# Side-chain chemistry at a nanobody interface with an ABM domain

The target, an ABM domain-containing protein from Actinomycetes, presents a site where charged and nonpolar side chains lie close together across helices, strands and a loop. A binder has to cover nonpolar surface while leaving nearby charges either paired or within reach of water. All effects on binding described here are estimated from computed structures, and none has been tested by experiment.

Target sequence: MIRIRGELVCADAAESDAVDHHLPEHAERTRAEPGCLAFEVVPTADPLVWRVDELFRDDDAVGAHRERMDGSAWARATAGIERRYAQVVTEAETG

Starting nanobody: EVQLVESGGGLVKPGGSLRLSCAASGRDFSLLELAWFRQAPGKEREFVSAIYVLGKTKYADSVKGRFTISRDNAKNSLYLQMNSLRAEDTAVYYCAAADIGFLTENENYVRYWGQGTLVTVSS

Folding the sequences together gives this model.
């Protein structure tokens, strides 16, 4: 499994509003991907910072996620937002 | 903020080799998806190779078996070893970086570009 953890760090309220506006559809589509095991993008106490926690089955699942996002409304609206990933790791299945 | 600077380009004869380097400064390079793109005169920029955060690599069919991408996170550096060079490999080569999940063969969401380094393969 591949775990991705970090933050979206918005420069201003307009960027944070774009996250808020596009997140419901993006989350729905991401969770519908066969290789997506978990997906969270949630607000923090800082209105400009969103916590990201994603879990994918394997590297091919991350690749499929990249291909689905290419050209999406989410990607167009949020690609310029700074991403501060703290962790990208291969995890053993829990169990 | 990340800045990328390529080096190692030059003139080489067909069948020769070159090693391109890309030095990065700024935030943690180790958490970026990295690639080389190239642009021949009068052509669209095209994907050459990618290396992802956990080390998986991808190559365009035209370079597979001849080019090797690698990264050294301790030195904040990306490399492209180019062997068996051909005239059609002549291009400006660009170092590219994107956030996790955004780097495809399509350049649409490359976040950081270098200035490019010229590789000329000629007799």
């Amino acid at each position: 499994m591949i775990r991705i953890r970090g933050e979206l760090v918005c420069a201003d309220a307009a960027e944070s509003d774009a996250v808020d506006h596009h997140l419901p559809e993006h989350a729905e589509r991401t969770r519908a991907e066969p290789g997506c095991l978990a997906f969270e993008v949630v607000p923090t106490a800082d209105p400009l910072v969103w916590r990201v926690d994603e879990l994918f089955r394997d590297d091919d699942a991350v690749g499929a996620h990249r291909e689905r996002m290419d050209g999406s409304a989410w990607a167009r609206a949020t690609a310029g937002i700074e991403r501060r990933y703290a962790q990208v790791v291969t995890e053993a299945e829990t169990g | 903020e990340v800045q990328l600077v390529e080096s190692g380009g030059g003139l080489v004869k067909p069948g020769g080799s070159l090693r391109l380097s890309c030095a990065a400064s700024g935030r943690d390079f180790s958490l970026l998806e990295l690639a080389w793109f190239r642009q021949a005169p009068g052509k669209e920029r095209e994907f050459v190779s990618a290396i992802y955060v956990l080390g998986k690599t991808k190559y365009a069919d035209s370079v597979k078996g001849r080019f090797t991408i690698s990264r050294d996170n301790a030195k904040n550096s990306l490399y492209l070893q180019m062997n068996s060079l051909r005239a059609e490999d002549t291009a400006v080569y660009y170092c590219a970086a994107a956030d996790i999940g955004f780097l495809t063969e399509n350049e649409n969401y490359v976040r950081y570009w270098g200035q490019g380094t010229l590789v000329t393969v000629s007799s």

Residues are numbered sequentially along each chain, without an antibody numbering scheme. The nanobody meets the target through its three binding loops, CDR1, CDR2 and CDR3. Each design makes one substitution in the nanobody and is compared with the parent, the best design up to that point.

## CDR2 and CDR3 along the helical face and loop

The CDR2 substitution p.Tyr52Met makes predicted binding much weaker. In the parent, binder Tyr52 rests against target Arg66, which also forms a salt bridge with binder Glu33. A flat aromatic ring may support this arginine better than a flexible methionine does, but the design cannot be placed reliably on the target, so its contacts are unknown. Tyr52 stays.

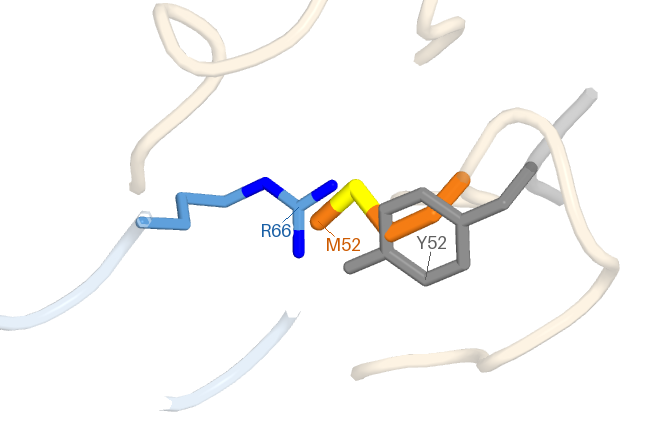
The p.Tyr52Met site beside target Arg66, with the old side chain in gray, the new one in orange and the target in blue. Here and below, any dashes link polar atoms that lie close in one sampled model; the text follows the consensus of the predictions, so the two can differ.

With p.Arg111His in CDR3, computed binding goes down sharply. The parent's Arg111 donates a hydrogen bond to the backbone of target Ile81. Histidine is shorter and mostly neutral, and might not reach that loop, although the modelled complex is too uncertain to show this. The substitution is dropped.

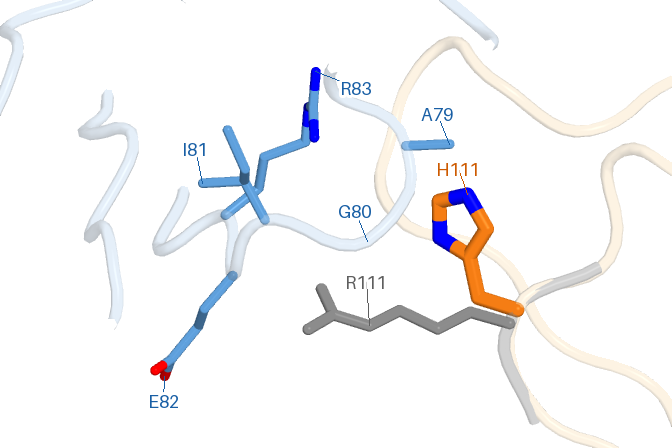
The p.Arg111His design laid onto the parent's pose, with target residues Ala79 to Arg83.

The p.Asp99Glu design also scores far below the parent in predicted binding. Binder Asp99, in CDR3, lies against target Arg83. Glutamate keeps the negative charge and adds just one methylene, which suggests that length matters here as well as any charge attraction. No dependable pose emerges to check the idea, and Asp99 is retained.

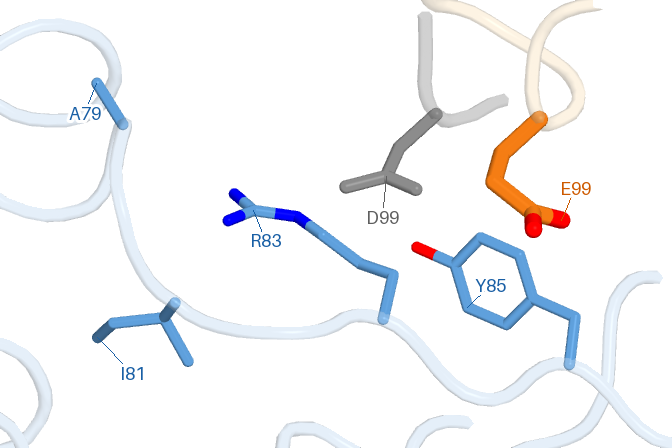
The p.Asp99Glu site with target Ala79, Ile81, Arg83 and Tyr85.

Predicted binding is reduced by p.Asn106Tyr. In the parent, this CDR3 asparagine only grazes target Asp70, so its contacts do little to explain the loss. The large phenol group may be hard to accommodate, but the design's placement is unresolved. The starting nanobody remains the parent.

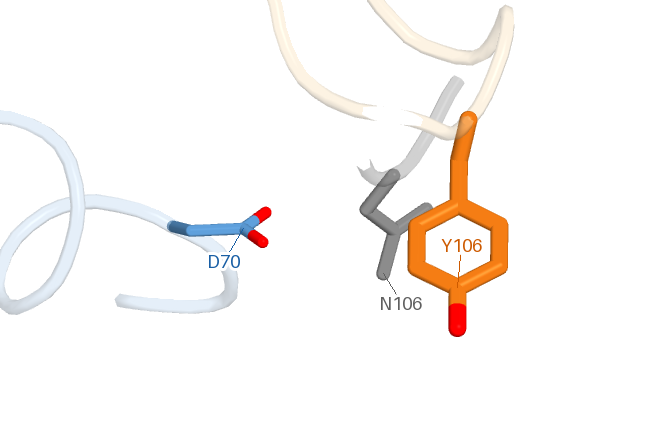
The p.Asn106Tyr site next to target Asp70.

## The strand and the neighboring helices

In CDR1, p.Leu31Phe makes the modelled interaction stronger. Binder Leu31 sits against Tyr85 and Val88 on a target strand, and Phe31 keeps those partners. The gain therefore seems to come from a better fit at an existing contact, with the broader ring plausibly covering more of this aromatic and aliphatic surface. This design becomes the parent.

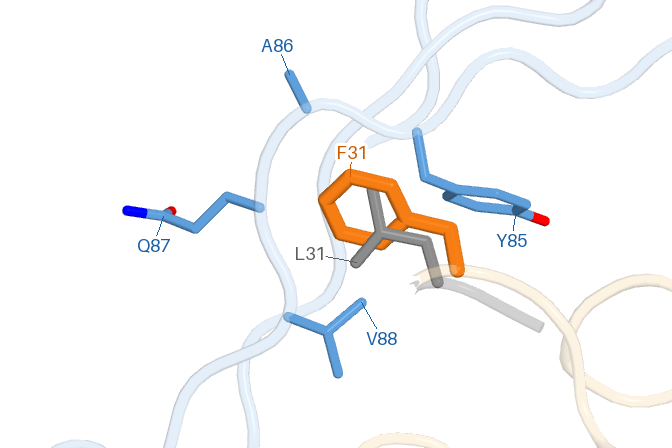
The p.Leu31Phe site along target Tyr85, Ala86, Gln87 and Val88.

Adding p.Tyr109Phe in CDR3 improves predicted binding. Binder Tyr109 touches target Asp70, Ala75, Arg76 and Ala79 and hydrogen-bonds to the backbone of Gly71. Without the hydroxyl, the ring keeps Ala75, Arg76 and Ala79 but gives up Asp70 and the hydrogen bond, while binder Phe102 gains contact with target Met69. The lost bond may not have repaid the cost of taking the hydroxyl out of water. Phe109 is carried forward with Phe31.

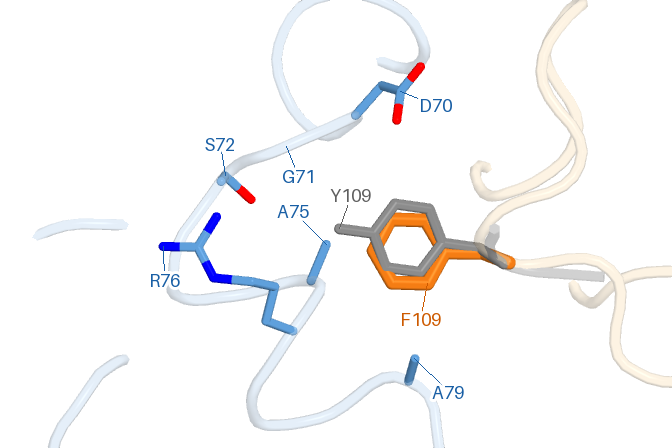
The p.Tyr109Phe site with target Asp70, Gly71, Ala75, Arg76 and Ala79.

Computed binding goes up with p.Gly101Leu, also in CDR3. Having no side chain, binder Gly101 makes only glancing contact with target Arg66 and Met69. Leu101 reaches Ile4 on a target strand as well as His65 and Met69 on a helix, apparently filling a space between them with nonpolar bulk. The neighboring binder Ile100 gains target Ile4 but loses its contact with Val88 and its backbone hydrogen bond to Tyr85. The new packing seems to outweigh those losses, and Leu101 joins the parent.

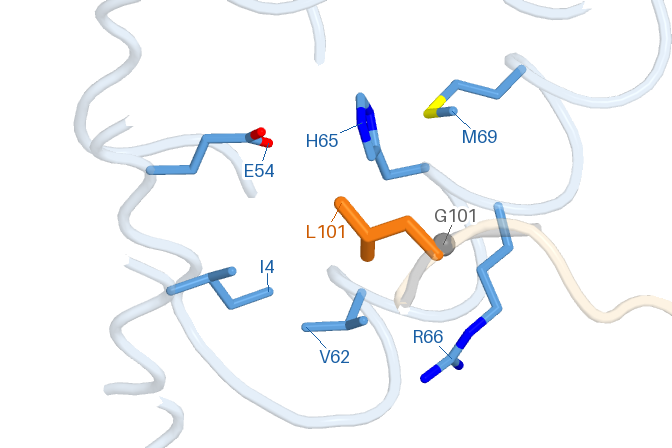
The p.Gly101Leu site among target Ile4, Glu54, Val62, His65, Arg66 and Met69.

## The middle of CDR3

The modelled interaction gets much weaker with p.Leu103Tyr. Binder Leu103 scarcely meets target Arg66, whereas Tyr103 lies against Arg66, Glu67 and Asp70. Elsewhere, binder Arg27 gains a hydrogen bond to the target Arg83 backbone, and binder Ile100 regains Val88. However, binder Leu54, Leu101 and Thr104 lose their respective contacts with target Val89, Met69 and Arg66. The ring may be covering charged groups at the expense of more useful packing. Leu103 is kept.

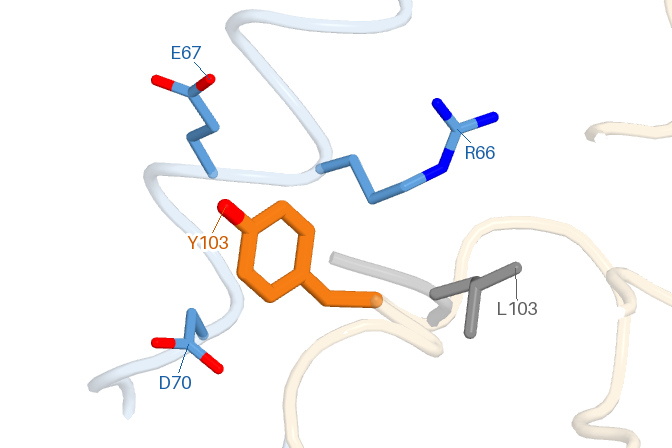
The p.Leu103Tyr site facing target Arg66, Glu67 and Asp70.

At the next position, p.Thr104Tyr greatly reduces predicted binding. The compact binder Thr104 fits against target Arg66, Glu67 and Asp70. Tyrosine keeps Arg66 and Asp70 but loses Glu67, and binder Ile100 again picks up target Val88. These modest shifts do not fully explain so large a drop, though this charged helical face may be poorly suited to a bulky ring. The parent is unchanged.

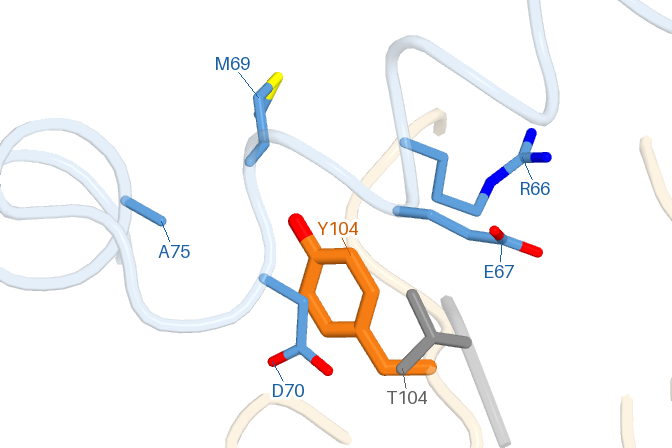
The p.Thr104Tyr site with target Arg66, Glu67, Met69, Asp70 and Ala75.

For p.Phe102Gly, predicted binding is far weaker than the parent's. Binder Phe102 nestles among target Met69, Ala75, Ala79 and Arg83, linking helix, loop and strand, while glycine holds no persistent contact. Removing the ring probably leaves this surface uncovered, and renewed contact between binder Ile100 and target Val88 does not compensate. Phe102 stays.

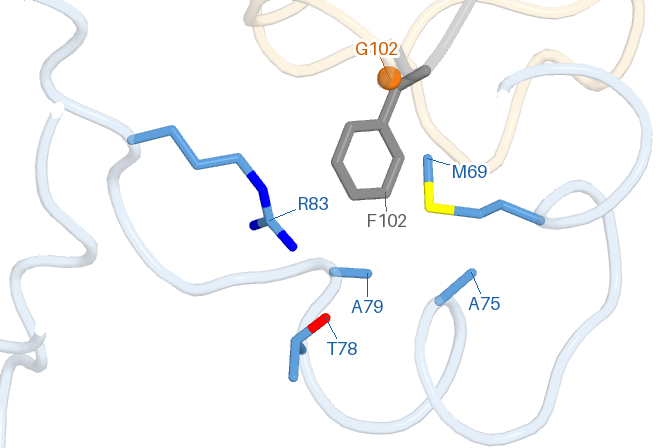
The p.Phe102Gly site among target Met69, Ala75, Thr78, Ala79 and Arg83.

## Acidic helix residues and the strand at Val88

Predicted binding is essentially unchanged by p.Lys56Arg in CDR2. Lysine and arginine both lie against target Asp59 and form a salt bridge with Asp60. Either positive group appears to serve this acidic patch, with no evident benefit from arginine's broader head. The parent keeps Lys56.

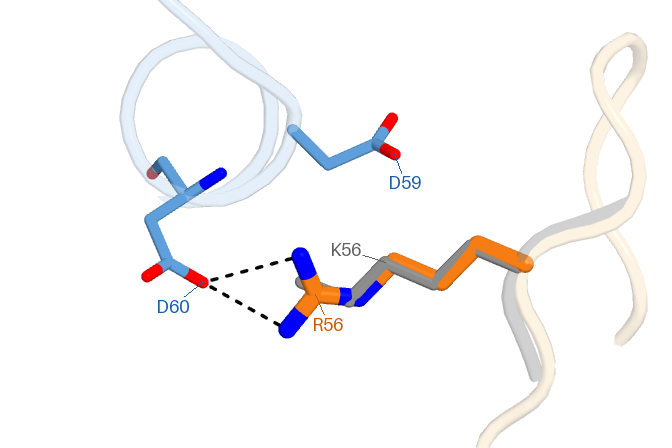
The p.Lys56Arg site beside target Asp59 and Asp60.

The CDR3 substitution p.Asn106His leaves computed binding about level. In the current parent, Asn106 hydrogen-bonds to target Asp70, and histidine replaces that bond with a packing contact. The bond thus seems replaceable. The position accepts a small polar ring, although the larger tyrosine fares worse in the starting background. Asn106 is retained.

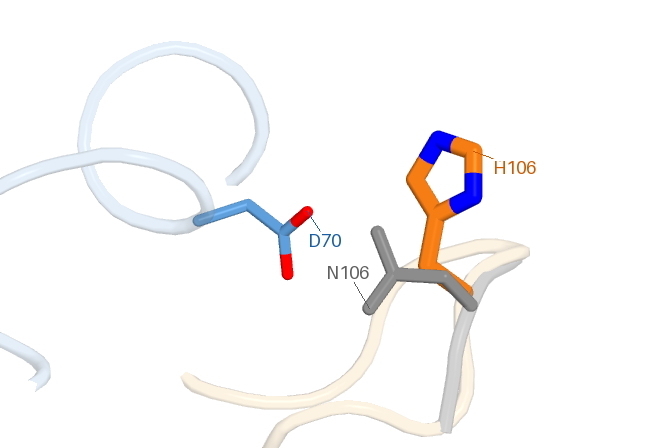
The p.Asn106His site next to target Asp70.

With p.Val53Leu in CDR2, the modelled interaction gets weaker. Both side chains touch target Val88, and binder Ile100 also regains that residue, so the contacts offer no clear explanation. The shorter, beta-branched valine may simply fit the available space better. Val53 remains.

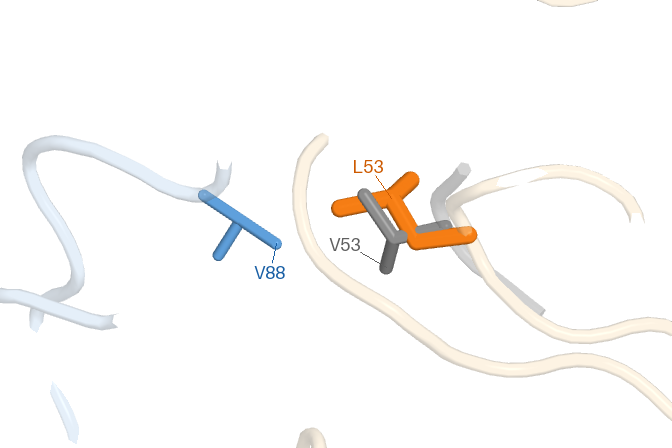
The p.Val53Leu site against target Val88.

## The space between helices and strands

Computed binding goes down with p.Leu101Asp in CDR3. Aspartate still touches target His65 and Met69, but it loses leucine's contact with Ile4 and brings a negative charge close to target Glu54. Charge repulsion and the loss of nonpolar packing are likely causes, and added packing between binder Glu33 and target Arg66 does not offset them. The substitution is not adopted.

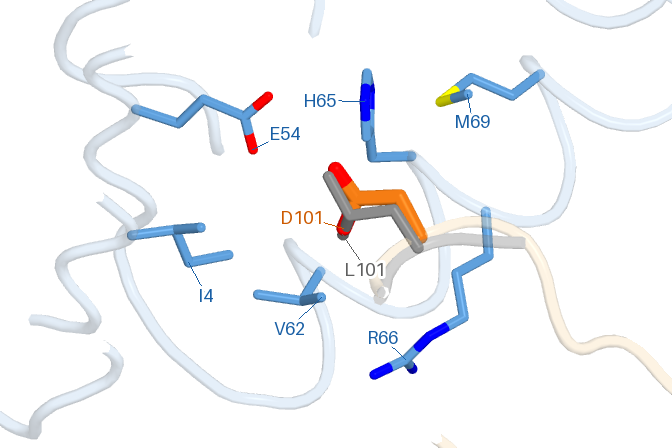
The p.Leu101Asp site among target Ile4, Glu54, Val62, His65, Arg66 and Met69.

The opposite charge, introduced by p.Leu101Arg, makes predicted binding much weaker. Arg101 forms a salt bridge with target Glu54, hydrogen-bonds to Tyr85 and touches His65, but it also approaches the positive Arg83 and gives up Ile4 and Met69. Binder Ile100 trades target Ile4 for Val88, and binder Phe31 loses Ala86. With Glu54 and Arg83 both nearby, either charge meets a like charge, which may explain why neutral leucine does better and remains in the parent.

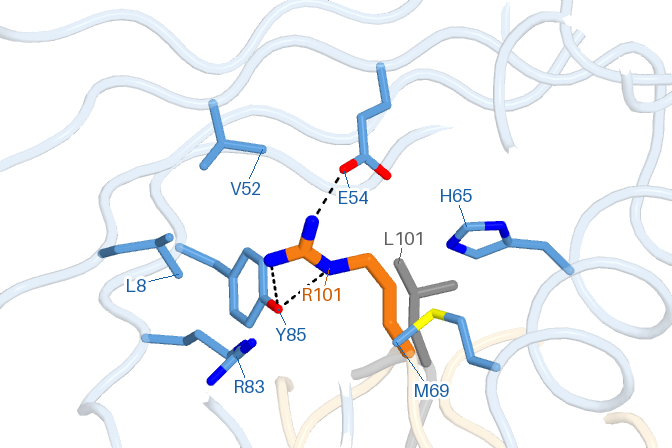
The p.Leu101Arg site with target Glu54, His65, Met69, Arg83 and Tyr85.

The p.Phe102Ala design scores far below the parent in computed binding. Alanine sustains none of the ring's contacts with target Met69, Ala75, Ala79 and Arg83, although binder Ile100 recovers Val88. Because alanine and glycine both cause large losses, the missing ring is a likelier cause than the extra backbone flexibility of glycine. Phe102 is kept.

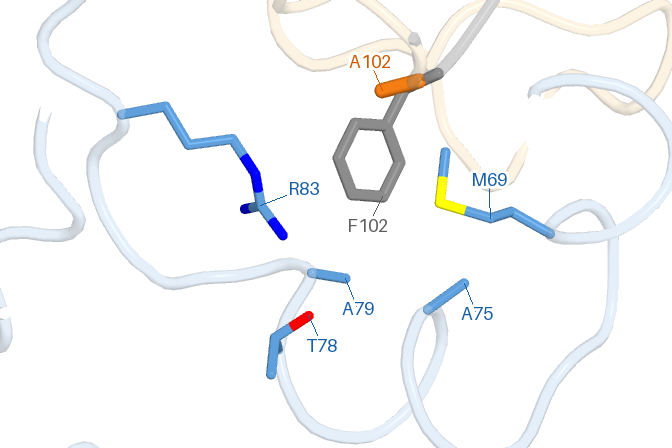
The p.Phe102Ala site among target Met69, Ala75, Thr78, Ala79 and Arg83.

## The interface as a whole

The best design is p.Leu31Phe/p.Gly101Leu/p.Tyr109Phe. Its predicted binding is far stronger than that of the starting nanobody, and its interface is modelled with confidence.

Final nanobody: EVQLVESGGGLVKPGGSLRLSCAASGRDFSFLELAWFRQAPGKEREFVSAIYVLGKTKYADSVKGRFTISRDNAKNSLYLQMNSLRAEDTAVYYCAAADILFLTENENFVRYWGQGTLVTVSS

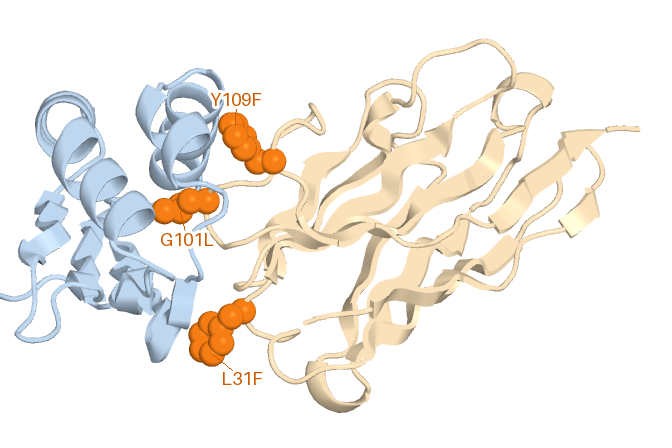
The whole final complex, with the target in pale blue, the binder in pale orange and the side chains that differ from the start as orange spheres.

The predictions favor a binder with nonpolar side chains at the center of CDR3. Ile100 and Leu101 meet target Ile4, with the leucine extending to His65 and Met69. Phe102 spans target Met69, Ala75, Ala79 and Arg83, and Phe109 covers the adjoining surface, where a plain ring is preferred to a phenol. On the target strand around Tyr85 and Val88, the models favor phenylalanine at binder position 31 and the compact valine at 53.

Around these residues, the predictions favor keeping binder Tyr52 against target Arg66, the short Asp99 against Arg83, the small Thr104 on the charged helix, and a positive side chain at position 56 near Asp60. Binder Arg111 is preferred to histidine in the starting design, although it is not among the final contacts. Binder Glu33 and Lys58 form salt bridges with target Arg66 and Glu67, but no substitution tests their value.

The changes to avoid, according to the models, are a charge at binder position 101, loss of the ring at 102, and tyrosine at 103, 104 or 106. An added contact, hydrogen bond or salt bridge does not by itself improve predicted binding here. The predictions favor nonpolar side chains that fit the available space while the surrounding charge pairs stay in place.